The binder covers a patch of loops and short helical stretches on D,D-heptose 1,7-bisphosphate phosphatase from Desulfobacterales, where aromatic side chains lie beside charged ones. It is an 87-residue minibinder that meets this surface with two helices and the loop between them. Every structure and binding change described here is a computational prediction, not an observation.

Target sequence: MPITTVFIDRDGVINQDSPHYIKTVDEFHFLPRSPEAFALLKAHGLSAMVITNQSVIGRGWVTRKTLSAIFDKMTAGIEAAGGSVDGIFFCPHTPDDGCACRKPKPGLIHDACNTHGIDPASSAMIGDSAKDILCGKAAGCAATVLVRTGTPDKALAALDAEGQRPDHVADTLFDAVRWVLDTLGS

Starting binder sequence: GSEERKEIKKNLPILQEYQKKHKAERKKGNKKPLKMTKEQRQAQLYLFLKVHEIKKKEGEPDNIEADDLTSKQLTNALVEYIEKYLQ

This is the structural model for those sequences.
């Protein structure tokens, strides 16, 4: 089955993660070759959708205005490299809120699929945590890829405790995209 | 320094008040999570960042993962750490 769409986590995948969380535009820093990964997807005709938990909103630590500015910096840097971001879906909630959208629940992927007419069986999910892999599996994505740019040992241990594995482990987002294209492309 | 400790001491009671109200609501049988006020959320952010800063300075492992915690759990972890720090 040809893949048409890649769902991509933000923190620890596109940009450097922070134990202090990304709270300002200046705190957002691309990981090496992340914008080029989006350019590679675009060159092969695949859509790229960002899927991210942003509990900083629900905690009142970051305003929606500031989050939007961070997303603008992300999008601008990706566009400067020749890529595009075809959609951004985020969960603003804390664990208290009991929402349907906070990963590992599949609600954000479902929303993206409904908005953009995507068959999840024609998609892959790329993330740095167990939540991302479980989210992609719950949504029915054809493949899940874990990147090592987060805390890969923690992610793999948490997945193992759930009896789950990603379909692939890649060093970076760029490597993950290459694997998707090489393995699941036409 | 002394200005940092003054600001910590200003913010700690704000979170301790949240803890007290949460316990009081549970004693009344109210099981719903207690919402934090805007002031309490700002105190939580300040102390969260301060605890990370102190742990980094002291070479302690940073094991407070805010994203995984409820408001109650995060507040309890921060208050516990800061109370010990101020002793």
């Amino acid at each position: 089955m040809p893949i048409t769409t890649v769902f991509i986590d933000r923190d620890g995948v596109i940009n450097q993660d922070s134990p202090h969380y990304i709270k300002t535009v200046d705190e957002f820093h691309f990981l090496p070759r992340s914008p080029e990964a989006f350019a590679l997807l675009k060159a092969h005709g695949l859509s790229a959708m960002v899927i991210t938990n942003q509990s900083v909103i629900g905690r009142g630590w970051v305003t929606r205005k500031t989050l939007s500015a961070i997303f603008d910096k992300m999008t601008a840097g990706i566009e400067a490299a020749g890529g595009s971001v075809d959609g951004i879906f985020f969960c603003p909630h804390t664990p208290d809120d009991g929402c349907a959208c906070r990963k590992p629940k599949p609600g954000l992927i479902h929303d993206a699929c409904n908005t953009h007419g995507i068959d999840p069986a024609s998609s892959a999910m790329i993330g740095d945590s167990a939540k991302d892999i479980l989210c992609g599996k719950a949504a029915g994505c054809a493949a899940t890829v874990l990147v090592r740019t987060g805390t890969p040992d923690k992610a793999l241990a948490a997945l193992d405790a759930e009896g789950q594995r990603p379909d692939h482990v890649a060093d970076t987002l760029f490597d993950a995209v290459r694997w998707v294209l090489d393995t699941l492309g036409s | 320094g002394s200005e940092e400790r003054k600001e910590i001491k200003k913010n700690l009671p704000i979170l301790q008040e949240y803890q007290k109200k949460h316990k009081a609501e549970r004693k009344k049988g109210n099981k719903k999570p207690l919402k934090m006020t805007k002031e309490q959320r700002q105190a939580q952010l300040y102390l969260f960042l301060k605890v990370h800063e102190i742990k980094k300075k002291e070479g302690e492992p940073d094991n407070i993962e805010a994203d995984d915690l409820t408001s109650k759990q995060l507040t309890n972890a921060l208050v516990e750490y800061i109370e010990k720090y101020l002793q």

Each substitution is made in the binder, and each design is compared with the best design so far.

We begin with L45V, in the binder's second helix, where leucine rests against target W61. Predicted affinity decreases sharply. Valine still touches W61, and binder Q44 gains a hydrogen bond to it, but the shorter, branched side chain probably fits the ring less well.

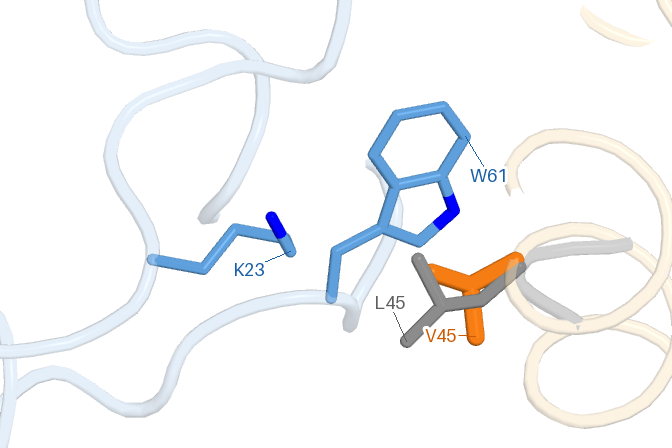
L45V beside target K23 and W61, with the old side chain gray, the new one orange and target residues blue. Each close-up shows one of several predicted models, with close polar atoms joined by dashes; the text goes by what most predictions agree on, which may be fewer bonds.

L45M+D68S changes that leucine along with a loop aspartate salt-bridged to target K131. The pair renders the binder much less potent in the prediction. Methionine reaches target K23 and W61, while serine loses the bridge and only grazes target P95. Either the lost charge or the altered shape could be responsible.

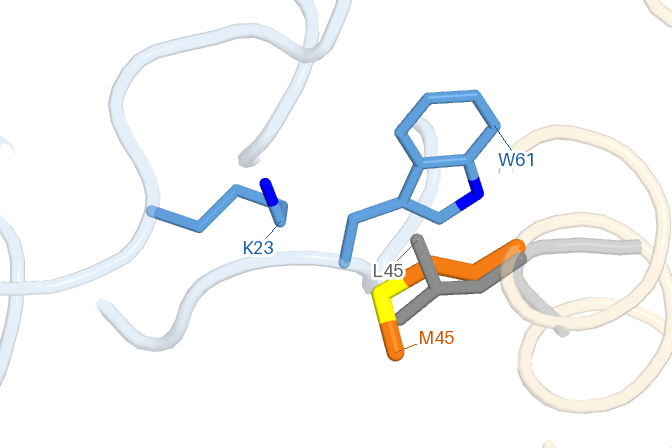
L45M beside target K23 and W61.

E65D shortens a loop glutamate that brushes target Y21 and K154. The complex shows essentially unchanged predicted binding. Aspartate forms a salt bridge with K154, but a new contact need not bring a gain, and E65 stays.

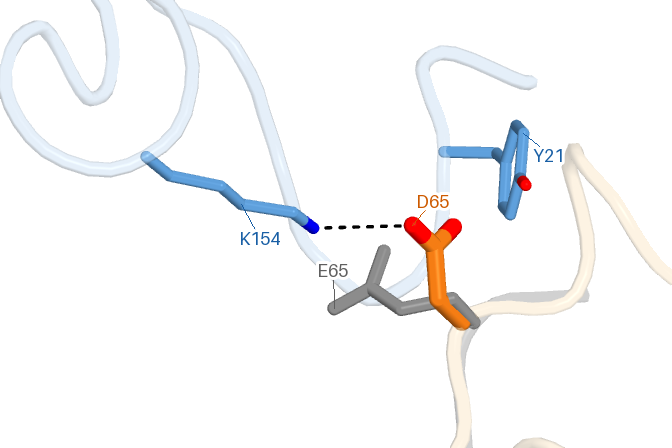
E65D beside target Y21 and K154.

R41Y+D68L replaces a second-helix arginine lying against target R59 and the aspartate paired with target K131. Computed affinity falls steeply. No reliable bound arrangement emerges, so contacts cannot explain the result, though leucine could not keep the salt bridge.

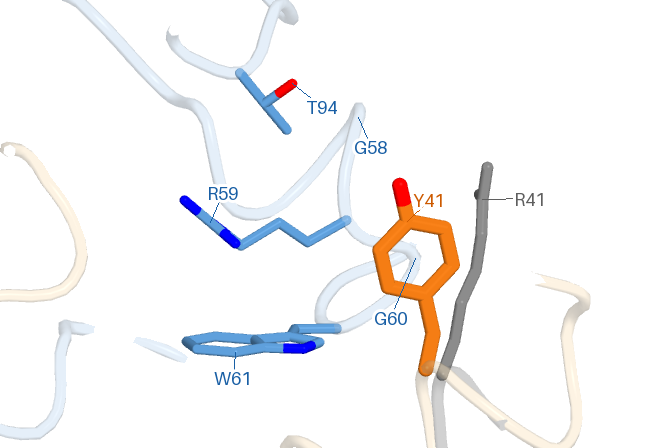
R41Y beside target G58, R59, G60, W61 and T94.

L45F+F48R+E65R alters the leucine on target W61, a phenylalanine touching target H20, Y21 and W61, and the glutamate near target K154. The binder is predicted to be far less potent. F45 contacts target K23 and W61, R48 keeps W61 and hydrogen-bonds to the target's P19 backbone, and R65 pairs with target D17. However, binder L49, H52 and D67 lose contact or packing with target H20, P19 and Y21, respectively, suggesting a poorer fit along this loop.

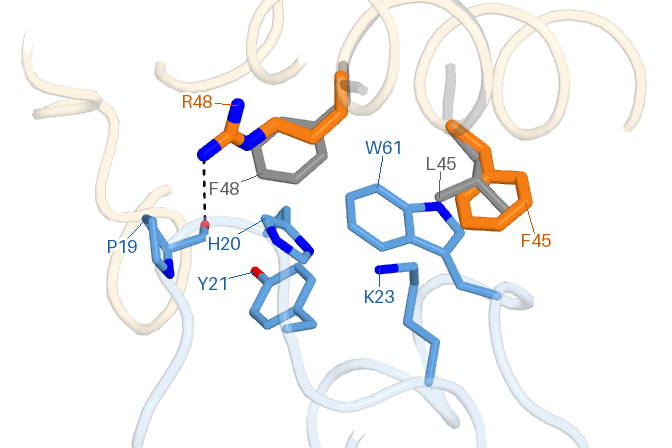
F48R and L45F beside target P19, H20, Y21, K23 and W61.

H52M+D68E changes a second-helix histidine touching target P19 and H20, and the aspartate bridged to target K131. The modelled complex shows improved binding, and both substitutions carry forward. Methionine keeps the H20 contact, while glutamate bridges to target R102 as well as K131. Its extra reach plausibly helps, although neither substitution is tested alone.

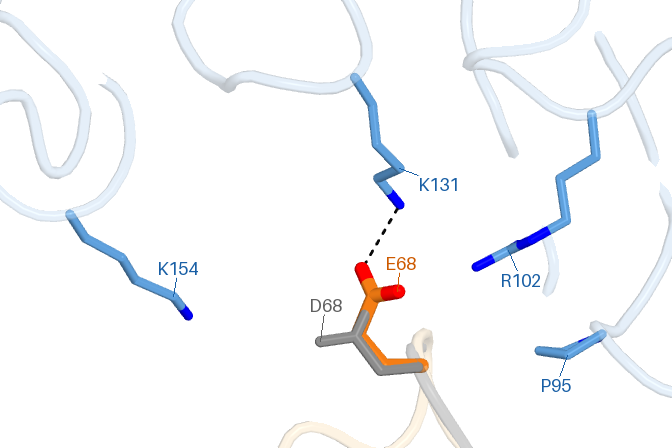
D68E beside target P95, R102, K131 and K154.

L45A+S71T changes the leucine against target W61 and a third-helix serine whose backbone hydrogen-bonds to target D96. Predicted affinity drops markedly. Both contacts persist and binder L74 gains target R59, but binder E68 loses its bridge to target R102. Alanine may cover too little of W61, and threonine may shift the adjoining loop.

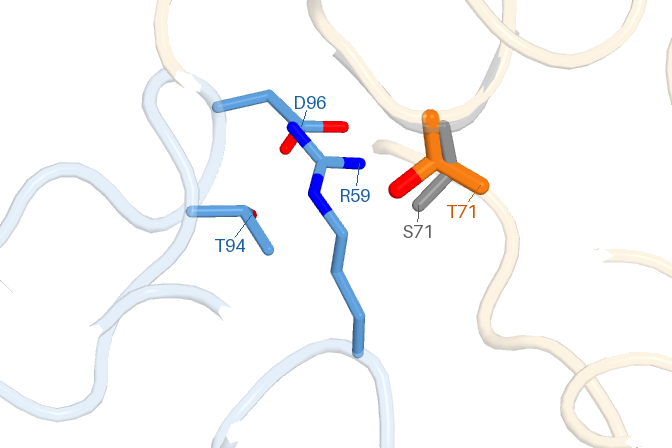
S71T beside target R59, T94 and D96.

Q42G+D67Y+T70I replaces a glutamine with no steady target contact, a loop threonine against target D96, and the aspartate between them in sequence. That D67 hydrogen-bonds to target Y21, S55 and R102 and forms salt bridges with R102 and K131. The substitutions leave the binder far less potent by prediction. No dependable pose is found; losing the aspartate's network is a plausible, unproven cause.

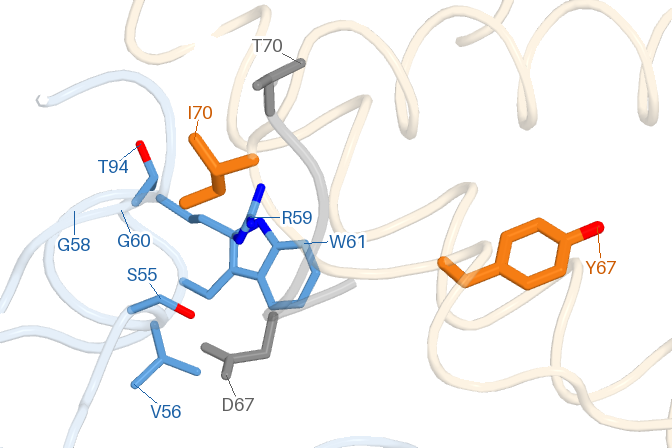
D67Y and T70I laid onto the earlier design's pose, with target S55, V56, G58, R59, G60, W61 and T94.

I64V+D67T+E68K alters a loop isoleucine grazing target Y21 and both acids paired with target R102 and K131. The complex is expected to show severely impaired binding. The model cannot place the binder with confidence. Removing the acids and adding lysine probably turns attraction to this basic site into repulsion.

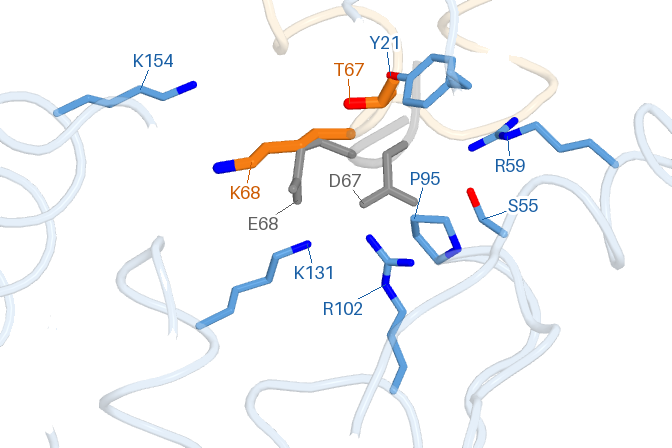
D67T and E68K laid onto the earlier design's pose, with target Y21, S55, R59, P95, R102, K131 and K154.

F48I+E68D+S71K changes the phenylalanine on the target's aromatic rings, the glutamate bridging target R102 and K131, and the serine at target D96. Computed affinity decreases. K71 gains salt bridges to target D96 and D97 and a hydrogen bond to T94, but I48 retains only Y21 and D68 only K131. Binder A66 and D67 also lose backbone hydrogen bonds to Y21. The losses apparently outweigh the gains.

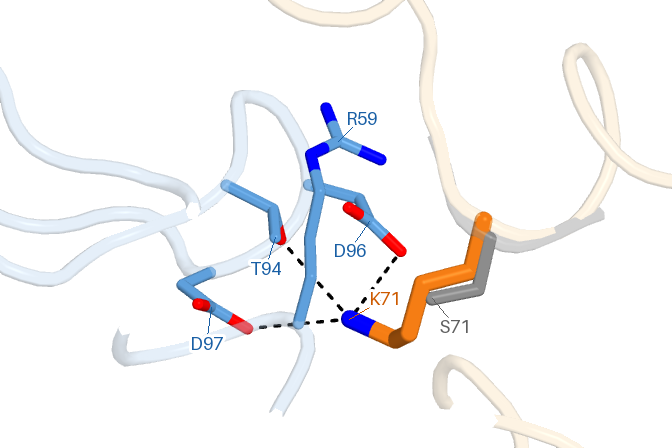
S71K beside target R59, T94, D96 and D97.

E80K reverses a charge in the third helix, at a position with no steady target contact. It renders the binder about as potent as before in the model. Lysine makes no lasting contact either, which likely explains the indifference, and E80 stays.

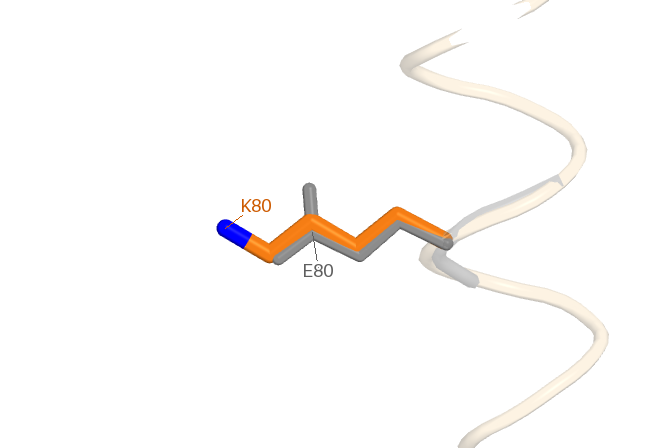
E80K, with no target residue close enough to be drawn.

R41Q replaces the arginine lying against target R59. Following this substitution, the complex shows improved predicted binding, and Q41 is kept. Glutamine preserves the contact without a positive charge, probably relieving repulsion between the arginines.

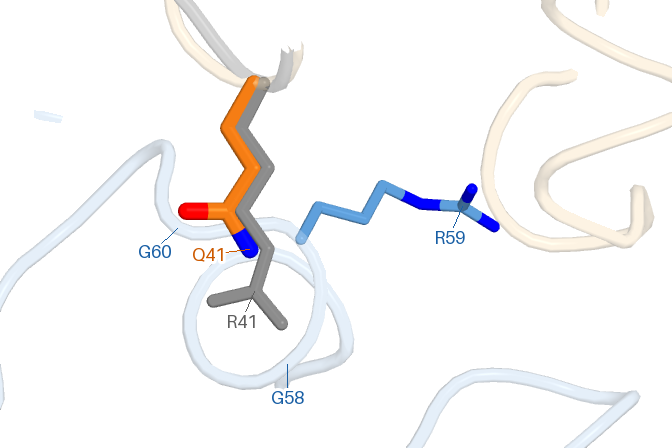
R41Q beside target G58, R59 and G60.

E68G removes the side chain that bridges target R102 and K131. Predicted affinity decreases. Glycine only skims target P95 and R102, and the loop may become more flexible. This single substitution supports a real role for the acid in the model.

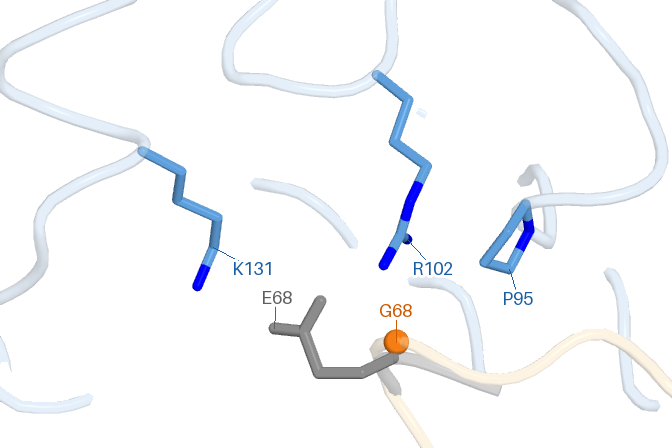
E68G beside target P95, R102 and K131.

L69V alters a loop leucine whose backbone hydrogen-bonds to target R59. The binder is computed to be less potent. That bond survives and binder S71 gains a side-chain hydrogen bond to target D96, so the contacts do not explain the decline.

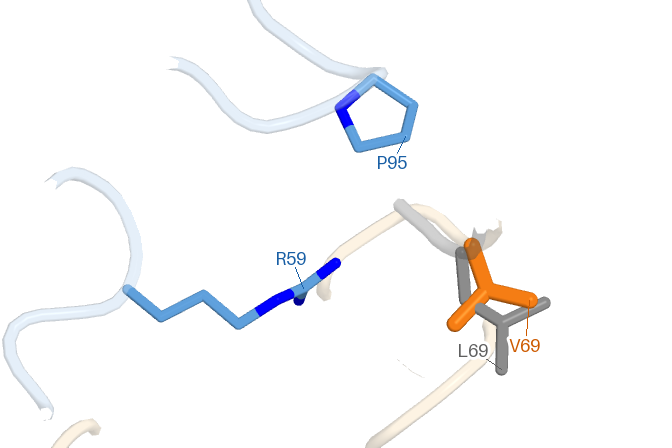
L69V beside target R59 and P95.

A66Y+S71N+Q73E changes a loop alanine that touches target Y21 and W61 and bonds through its backbone to Y21 and R59, the serine at target D96, and a third-helix glutamine without steady contact. The modelled complex shows improved binding, and all three carry forward. Y66 keeps only the R59 backbone bond, and E73 makes no steady contact. N71 hydrogen-bonds to both R59 and D96, binder Q41 bonds to the R59 backbone, and binder D67 gains a side-chain bond to Y21. This richer polar network may explain the gain, but no single substitution can be credited.

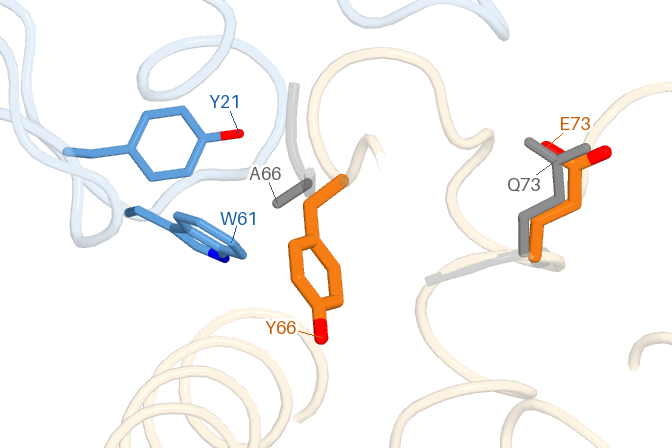
A66Y and Q73E, with target Y21 and W61.

Q44R+D67R+E68K replaces a second-helix glutamine that touches and hydrogen-bonds to target W61, and both acids facing target R102 and K131. Predicted affinity falls drastically. No trustworthy pose results, plausibly because positive side chains now face a positive site.

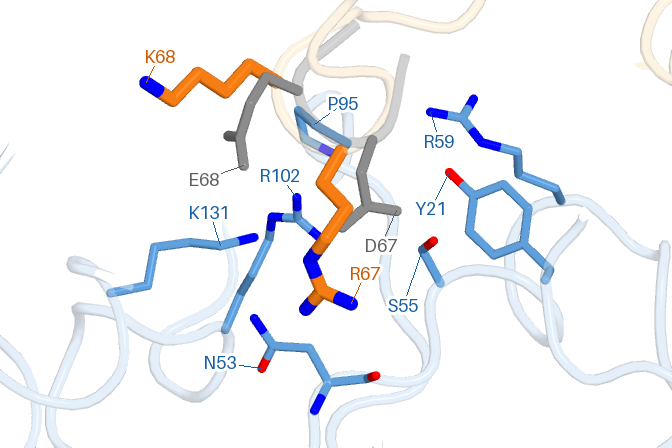
D67R and E68K laid onto the earlier design's pose, with target Y21, N53, S55, R59, P95, R102 and K131.

The best design overall carries R41Q+H52M+A66Y+D68E+S71N+Q73E. It has a confidently modelled interface and is predicted to bind far better than the starting binder.

Final binder sequence: GSEERKEIKKNLPILQEYQKKHKAERKKGNKKPLKMTKEQQQAQLYLFLKVMEIKKKEGEPDNIEYDELTNKELTNALVEYIEKYLQ

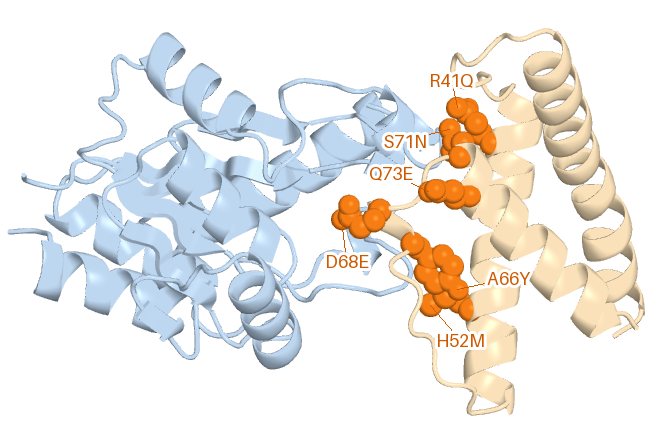
The final complex, with the target pale blue, the binder pale orange and side chains that differ from the start as orange spheres.

For this target, the predictions favor acids at binder positions 67 and 68, facing target R102 and K131. Aspartate at 67 also hydrogen-bonds to target Y21 and S55, while glutamate at 68 reaches both basic residues. Against target H20, Y21, K23 and W61, they favor a hydrophobic face of binder L45, F48, L49 and M52, with Q44 bonding to W61. Near target R59 and D96, they favor neutral polar side chains, Q41 and N71, along with leucine at 69. The support for M52 and N71 comes only from combined substitutions.

The changes to avoid are removing or reversing the charges at binder 67 and 68, placing arginine at 41 beside target R59, and shortening L45 or L69 to valine. Every design that replaces L45 or F48 fares worse in the predictions, though most carry other changes too. Binder positions 65 and 80 tolerate the single substitutions tried, with no predicted benefit.